Scientist: The target is a transcriptional regulator, or possibly one domain of it: MILLVQYVATIIQVRHYKKYVDKIVSHYKGKEGYFLYSGMNRRKFSSGAMAMIVVNKDYVIEDCYILKGISVFSKFKKYEKYIGHHVAKILDDHHEFTENAAGKKRQIPSLLAALSMAAENAIVSISKKKLSI

The starting nanobody, numbered sequentially along its chain, is: QVQLVESGGGLVQAGGTLKLSCAASGSITIILYEAWYRQAPGKQRELVASIIIDDYTSYADSVKGRFTISKDNAENTLYLRMNSLKPEDTAVYYCKALVLEGDQTLHYWGQGTQVTVSS

Here is the predicted structure of the unmutated complex.
Amino acid sequence: MILLVQYVATIIQVRHYKKYVDKIVSHYKGKEGYFLYSGMNRRKFSSGAMAMIVVNKDYVIEDCYILKGISVFSKFKKYEKYIGHHVAKILDDHHEFTENAAGKKRQIPSLLAALSMAAENAIVSISKKKLSI
Amino acid sequence: QVQLVESGGGLVQAGGTLKLSCAASGSITIILYEAWYRQAPGKQRELVASIIIDDYTSYADSVKGRFTISKDNAENTLYLRMNSLKPEDTAVYYCKALVLEGDQTLHYWGQGTQVTVSS
């Protein structure tokens, strides 16, 4: 029973993610120079987070969507904090949080971890473009 | 494995200039992100400036306009030029690098260099 419920919940979460990605992609259909990056931080009891960022060719964040609590009832919502900033701002915030949390047993928020994964994926993409050019 | 070594710290009078260097050595593949942090006595370590592989730079508000982060990819060296130094800039300065090794990102820190600004 428990394993079956967990398996079904995982499938539903994946379908929610894919459905929302398709929604974002369709919104940018016919527009050039936009890139989508995503990240996820899983935690016990559906307390994790997902993040998606849309960046332009200068890696400035045009749009940002977050999902707090990875459950069948969670919905993505727009997240304004990083809009208009370079993806590096997310990394700066993440690294500064982790350095200030050291020795105080404060866990990095699952949302900031998910956003940082998305930002790292964007920067890795930049590195591959620079090497191939 | 990457090693980061800072240099260029010292004692300077208020209003003075210093240039810090951070030399990266070892099995360097791709450096994605580099930063300078500082830690004053009794305070938390704070981000001063960062630069990423596309040369985008970012600065803490307290140093914006006075400090300049730059890098020399040929020498694998990160710099921080500090102008108009104030006593509140007194701290140990650390460099940090985020390096892509295979499919993993790895974090590296330097040992720190002391900067002291006298009134």

Colleague: All structures and outcomes here come from computer prediction, not measurement, so real binding may differ.

Scientist: Tell me whether the nanobody's Asp55Gln+Tyr56Leu mutant, in CDR2, gains or loses predicted affinity.

Colleague: It loses a great deal. In the template, our best design so far, Asp55 forms a salt bridge with target Lys130, and Tyr56 rests against target His86 and Ala88. The mutant gives up both a charge and a ring and has no reliable placement. Either substitution could be responsible.

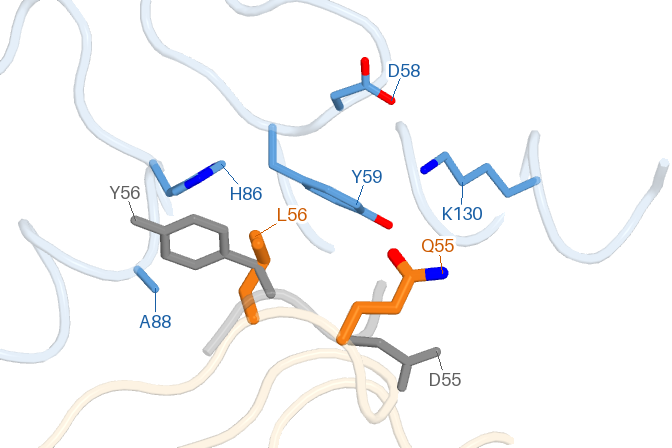
Asp55Gln+Tyr56Leu, with old side chains gray, new ones orange, and target residues, including His86, Ala88 and Lys130, blue. Each close-up shows one of several predicted models, with close polar atoms joined by dashes; the discussion ignores those that don't recur across predictions.

Scientist: Is Tyr33Arg+Ile53Gly expected to be a stronger binder than the template, or a weaker one?

Colleague: A much weaker one. Tyr33, in CDR1, lies against target Leu91, Asp92 and His95 and hydrogen-bonds to Asp92. Ile53, in CDR2, touches target Ile126 and Ser127, and its backbone bonds to Lys130. Replacing the ring and deleting the isoleucine side chain may undermine both patches, but the mutant's position is too uncertain to tell.

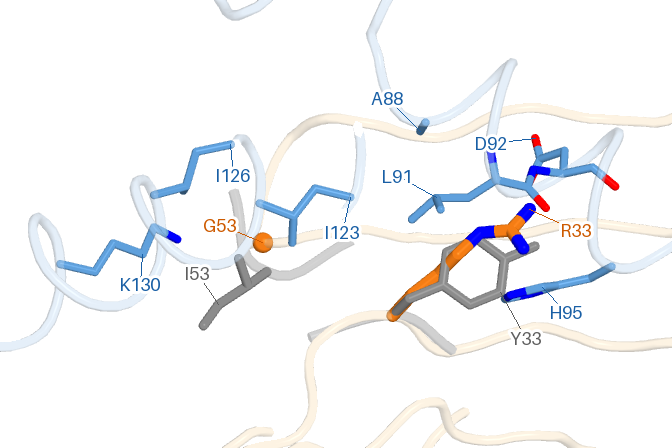
Tyr33Arg+Ile53Gly, overlaid on the template's pose, with target Leu91, Asp92, His95 and Ile126.

Scientist: Does the nanobody bind better in the model with Leu98Phe, in CDR3?

Colleague: Yes, better, and this becomes the template. Leu98 packs against target Glu120, while phenylalanine also reaches Val124, so the broader ring probably covers this helix more fully. Elsewhere, binder Arg45, Asp54 and Leu100 gain packing against target Glu99, Tyr59 and Lys128, respectively, while binder Leu32, Ile52 and Ile53 each lose some.

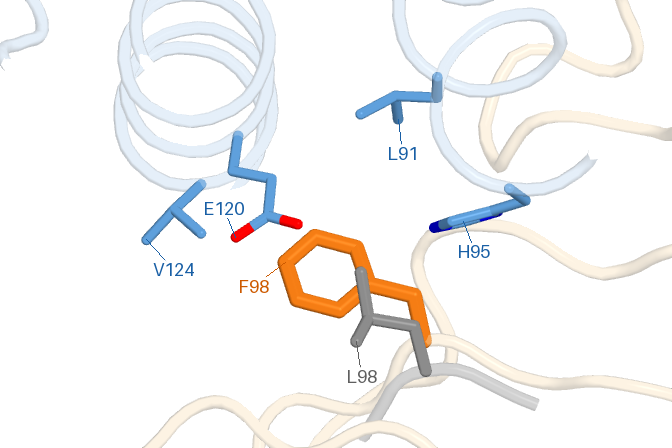
Leu98Phe with target Leu91, His95, Glu120 and Val124.

Scientist: Does Leu32Arg, in CDR1, gain or lose predicted affinity?

Colleague: It loses heavily. Leu32 sits against target Ile123, and with arginine the model finds no dependable binding position. A long, charged side chain is probably a poor partner for this nonpolar stretch of helix.

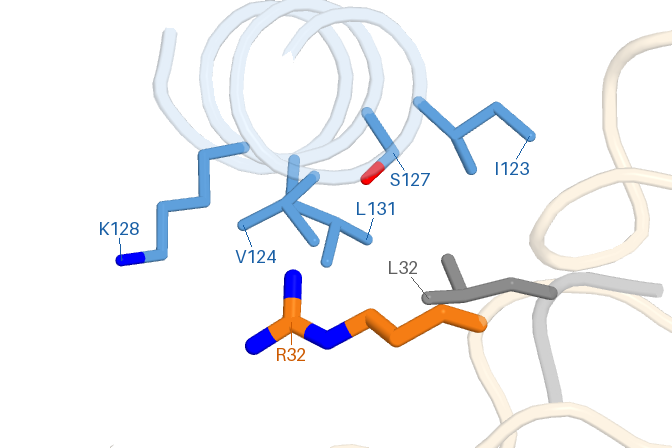
Leu32Arg with target Ile123, Val124, Ser127 and Lys128.

Scientist: Which describes Asp54Leu+Leu100Phe in the predictions, stronger or weaker?

Colleague: Far weaker. Asp54, in CDR2, touches target Tyr59 and hydrogen-bonds to His86, while Leu100, in CDR3, leans on target Lys128. Leucine cannot make that hydrogen bond, and phenylalanine may be too bulky. With no trustworthy structure for the mutant, I can't divide the blame.

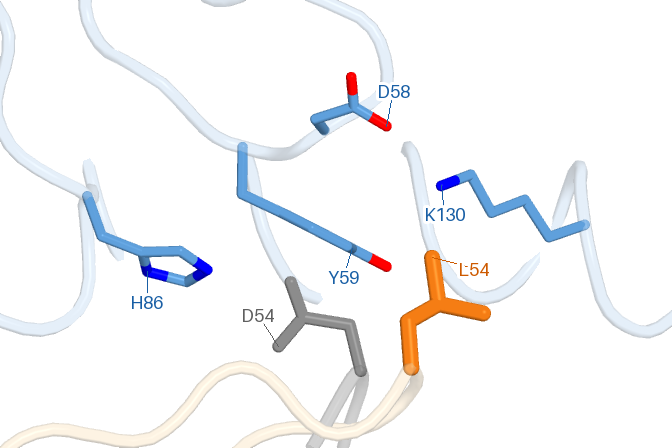
Asp54Leu with target Asp58, Tyr59, His86 and Lys130.

Scientist: Is binding expected to improve with Ile53Ala+Ser58Leu, both in CDR2?

Colleague: No, it gets much worse. In this template Ile53 only grazes target Tyr59, Ser127 and Leu131, and Ser58 just brushes target Asp92. Such light contacts hardly explain why the mutant has no settled position, though leucine might crowd the acidic Asp92.

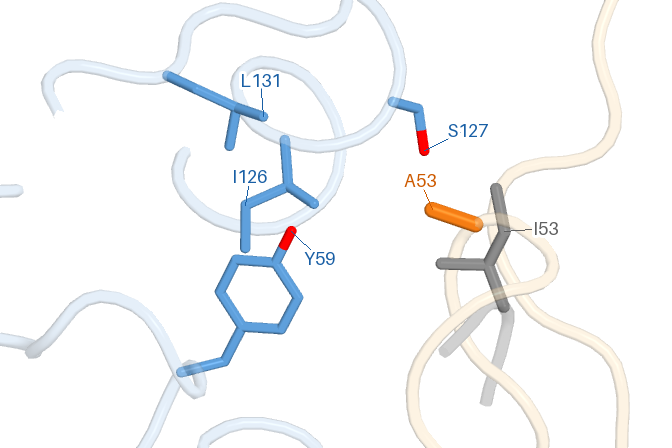
Ile53Ala with target Tyr59, Ile126, Ser127 and Leu131.

Scientist: Tell me whether Tyr56Leu alone gains or loses modelled affinity.

Colleague: It loses a lot. Tyrosine covers target His86 and Ala88, whereas the leucine mutant cannot be placed with confidence. Leucine's shape or lack of polarity may be unsuitable here. This substitution could account for the earlier double mutant's result, although that doesn't clear Asp55Gln.

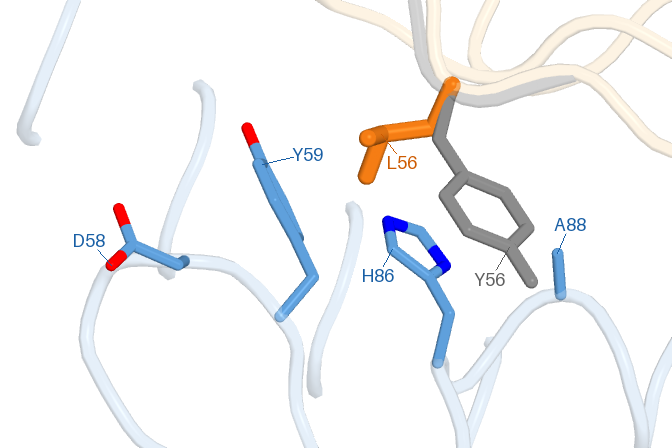
Tyr56Leu, overlaid on the template's pose, with target Tyr59, His86 and Ala88.

Scientist: Is Phe98Tyr predicted to be a stronger binder or a weaker one?

Colleague: Much weaker. Phe98 lies against target Glu120 and Val124, and adding just a hydroxyl leaves the docking uncertain. I infer a snug site that accepts leucine and prefers phenylalanine, but lacks room or a partner for a polar tip.

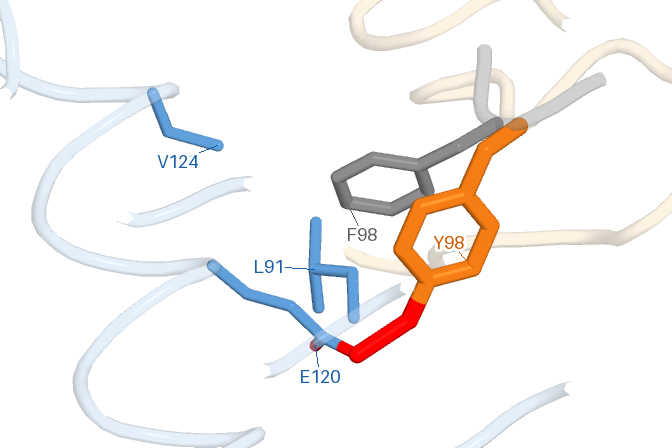
Phe98Tyr with target Leu91, Glu120 and Val124.

Scientist: Does the model bind the target better with Tyr33Phe?

Colleague: No, far worse. Tyr33 packs against target Leu91 and His95 and hydrogen-bonds to Asp92. Phenylalanine keeps the ring but has no hydroxyl to donate that bond, and no convincing complex emerges. The bond to Asp92 looks like an anchor.

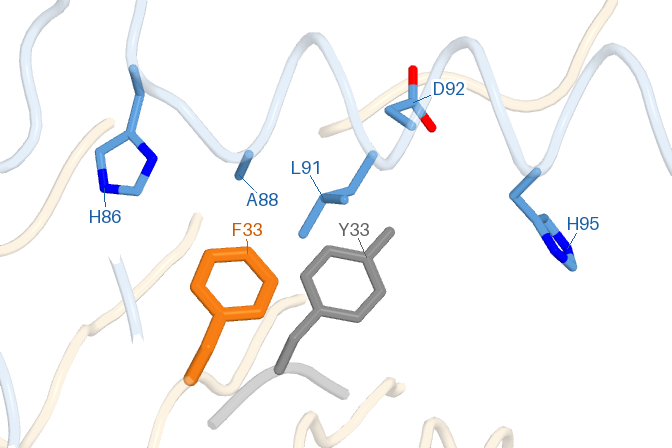
Tyr33Phe with target Ala88, Leu91, Asp92 and His95.

Scientist: Does Tyr33Ser+Lys96Thr gain or lose computed affinity?

Colleague: It loses sharply, and its placement is unreliable. Serine has a hydroxyl but is probably too short to stand in for Tyr33 at target Leu91 and Asp92. Lys96, in CDR3, touches target His95, and threonine may not reach it. Their separate effects are unknown.

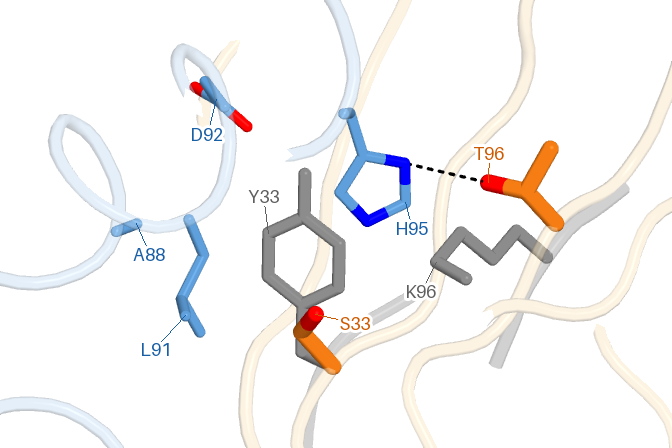
Tyr33Ser+Lys96Thr with target Leu91, Asp92 and His95.

Scientist: Should we expect Asp54Asn to be stronger or weaker than the template?

Colleague: Weaker. Asparagine still touches target Tyr59 but loses the hydrogen bond to His86. Binder Ile52 regains target Ile123, while binder Tyr37 loses its packing against His95. Since the two side chains are nearly the same size, the carboxylate seems to be the better partner for His86.

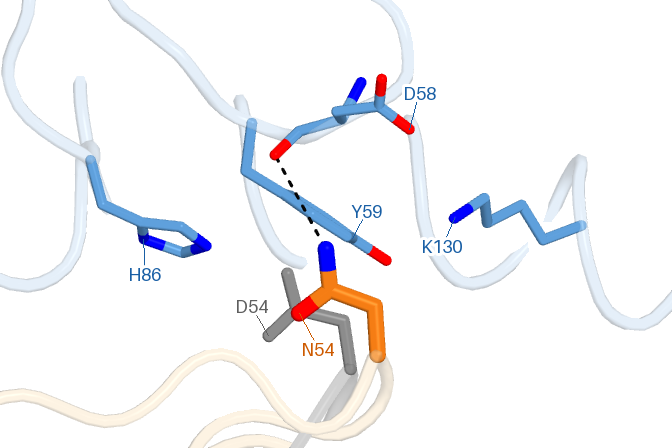
Asp54Asn with target Asp58, Tyr59 and His86.

Scientist: Does predicted binding improve with Thr105Ser+Leu106Ser, in CDR3?

Colleague: Yes, greatly, and both substitutions enter the template. Thr105 packs against target Val124, which serine only skims, and binder Leu32 regains its contact with that valine. Position 106 has no consistent target contact before or after. These shifts don't explain so large a gain. The loop may settle more easily with smaller side chains, but neither substitution can be credited alone.

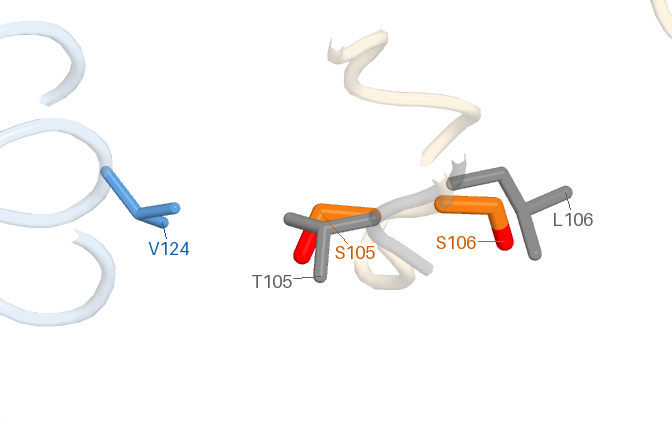
Thr105Ser+Leu106Ser with target Val124.

Scientist: Tell me whether Ile53Gly+His107Arg gains or loses affinity in the prediction.

Colleague: It loses a great deal. Ile53 has only light contacts, while His107, in CDR3, hydrogen-bonds to target Glu120. Arginine could in principle pair with that glutamate, yet the mutant has no clear binding position. Arginine may be too long, or glycine may loosen CDR2.

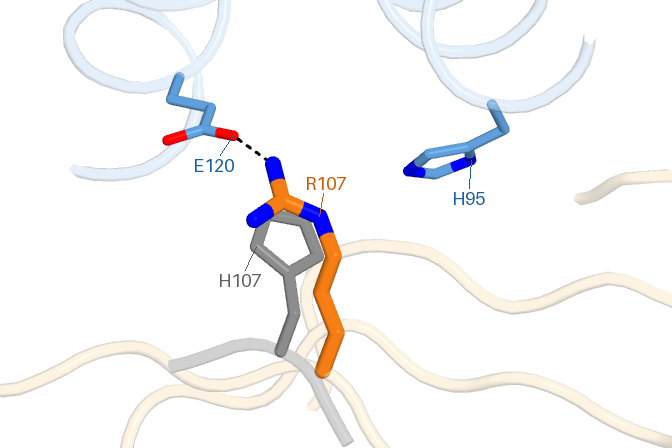
His107Arg with target His95 and Glu120.

Scientist: Is Ser50Glu, in CDR2, a stronger or weaker binder as modelled?

Colleague: Far weaker. Ser50 hydrogen-bonds to target Asp92. Glutamate would replace a small donor with a larger, negative group beside another negative group. The mutant can't be positioned reliably, but repulsion is a plausible cause.

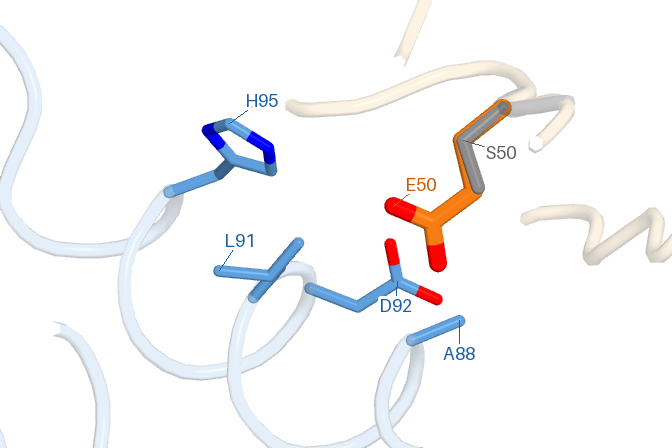
Ser50Glu, overlaid on the template's pose, with target Ala88, Asp92 and His95.

Scientist: Is the nanobody expected to bind better with Tyr33His?

Colleague: No, worse. Histidine keeps the packing against target Leu91 and the hydrogen bond to Asp92, but loses both the packing and the hydrogen bond that tyrosine makes with His95. It costs less than phenylalanine did on an earlier template, which suggests that this site needs a donor and that tyrosine has the better reach.

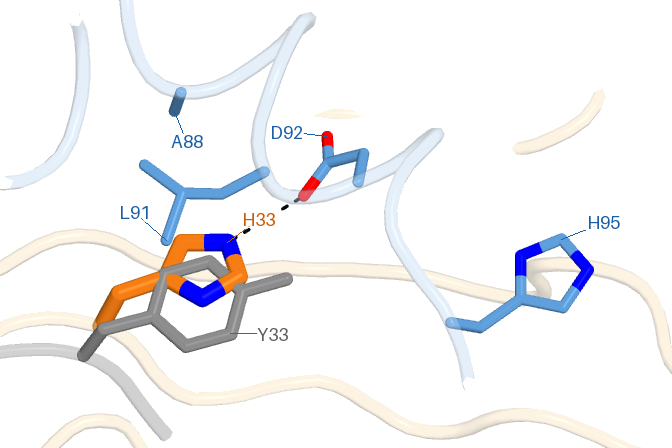
Tyr33His with target Leu91, Asp92 and His95.

Scientist: Does Ser50Tyr gain or lose predicted affinity?

Colleague: It loses affinity. Tyrosine keeps the hydrogen bond to target Asp92, adds one to the backbone of Ala88, and packs against Ala88, Asp92 and His95. In the framework, binder Gln44 gains target Ala102, and Leu47 trades its packing on Asp92 for a backbone bond to Glu99. The added contacts don't account for a loss, though the bulky ring may push the nanobody into a poorer fit.

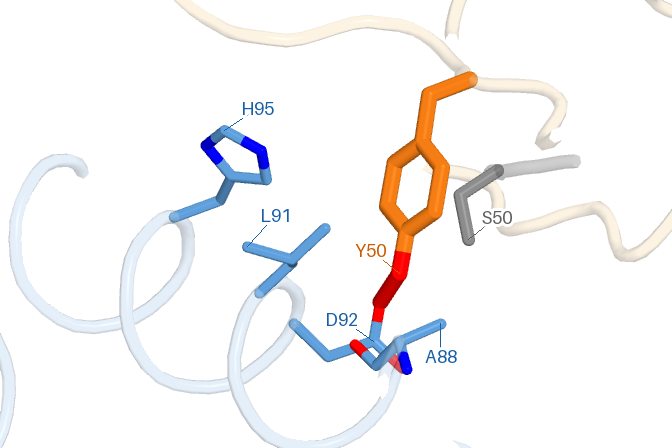
Ser50Tyr with target Ala88, Asp92 and His95.

Scientist: Which describes Ile52Ala, in CDR2, a stronger predicted binder or a weaker one?

Colleague: A stronger one, so it joins the template. Ile52 packs against target His86 and Ala88, which alanine scarcely reaches. However, binder Tyr33 now touches Ala88 and bonds to the backbone of target Asp92, and Ile53 packs against target Tyr59, although binder Tyr37 loses a hydrogen bond to His95. Removing bulk probably lets the neighbors seat more closely.

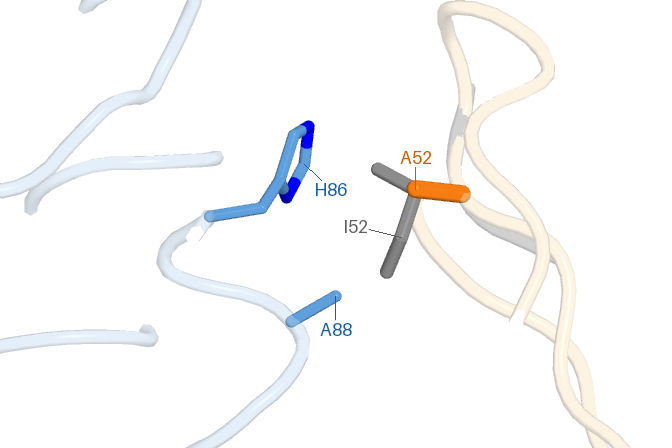
Ile52Ala with target His86 and Ala88.

Scientist: Does the nanobody bind better in the model with Tyr56Thr?

Colleague: No, about the same, and the template keeps tyrosine. Threonine stays against target His86 but loses Ala88, so the ring appears dispensable here. The contacts don't explain why leucine fared so much worse. Threonine shares tyrosine's hydroxyl, which may matter, but the template has also changed since then.

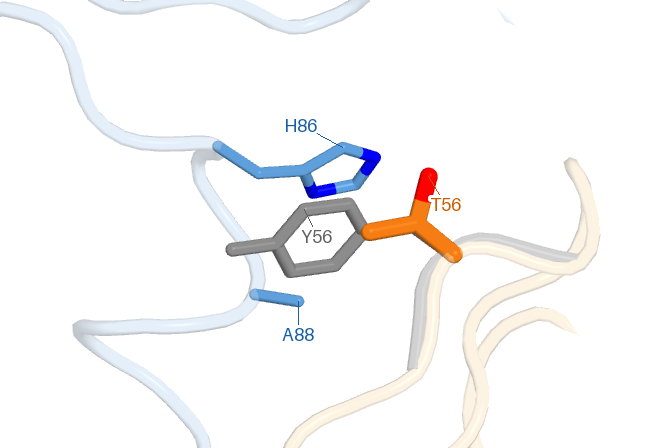
Tyr56Thr with target His86 and Ala88.

Scientist: Which design comes out best overall?

Colleague: The one carrying Ile52Ala+Leu98Phe+Thr105Ser+Leu106Ser, which has a confidently modelled interface and is predicted to bind far better than the start: QVQLVESGGGLVQAGGTLKLSCAASGSITIILYEAWYRQAPGKQRELVASIAIDDYTSYADSVKGRFTISKDNAENTLYLRMNSLKPEDTAVYYCKAFVLEGDQSSHYWGQGTQVTVSS

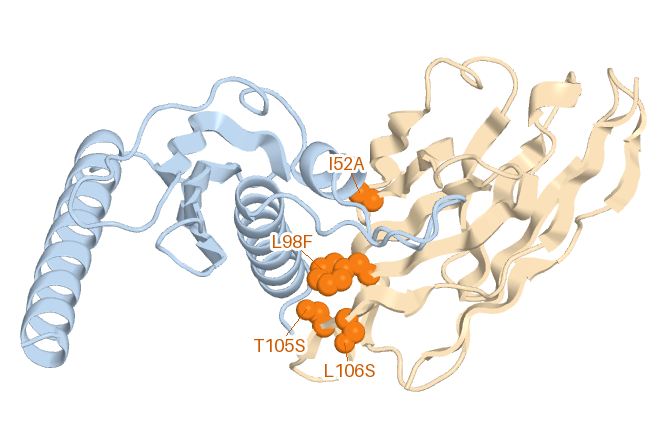
The final complex, with the target pale blue, the nanobody pale orange, and side chains that differ from the start as orange spheres.

Scientist: What does this target want from a binder?

Colleague: The predictions favor hydrogen-bond donors around target Asp92, supplied by binder Tyr33, Ser50 and Ser58. Position 33 does best with tyrosine, which also covers target Ala88 and Leu91, and position 50 with a small serine. Target His86 is best served by aspartate at binder position 54, with tyrosine or threonine at 56.

Along the target's helix from Glu120 to Leu131, they favor mostly nonpolar side chains. Binder Phe98 and Leu32 cover Ile123 and Val124, Leu100 meets Lys128, and Ile30 meets Leu131, while His107 hydrogen-bonds to Glu120. Small residues also help, namely alanine at binder position 52 and the pair of serines at 105 and 106.

The predictions argue against arginine at binder position 32, losing the donor at 33, an acid or a bulky ring at 50, asparagine at 54, leucine at 56 and a hydroxyl on the ring at 98. Shrinking Ile53 is suspect too, though it appears only alongside other substitutions.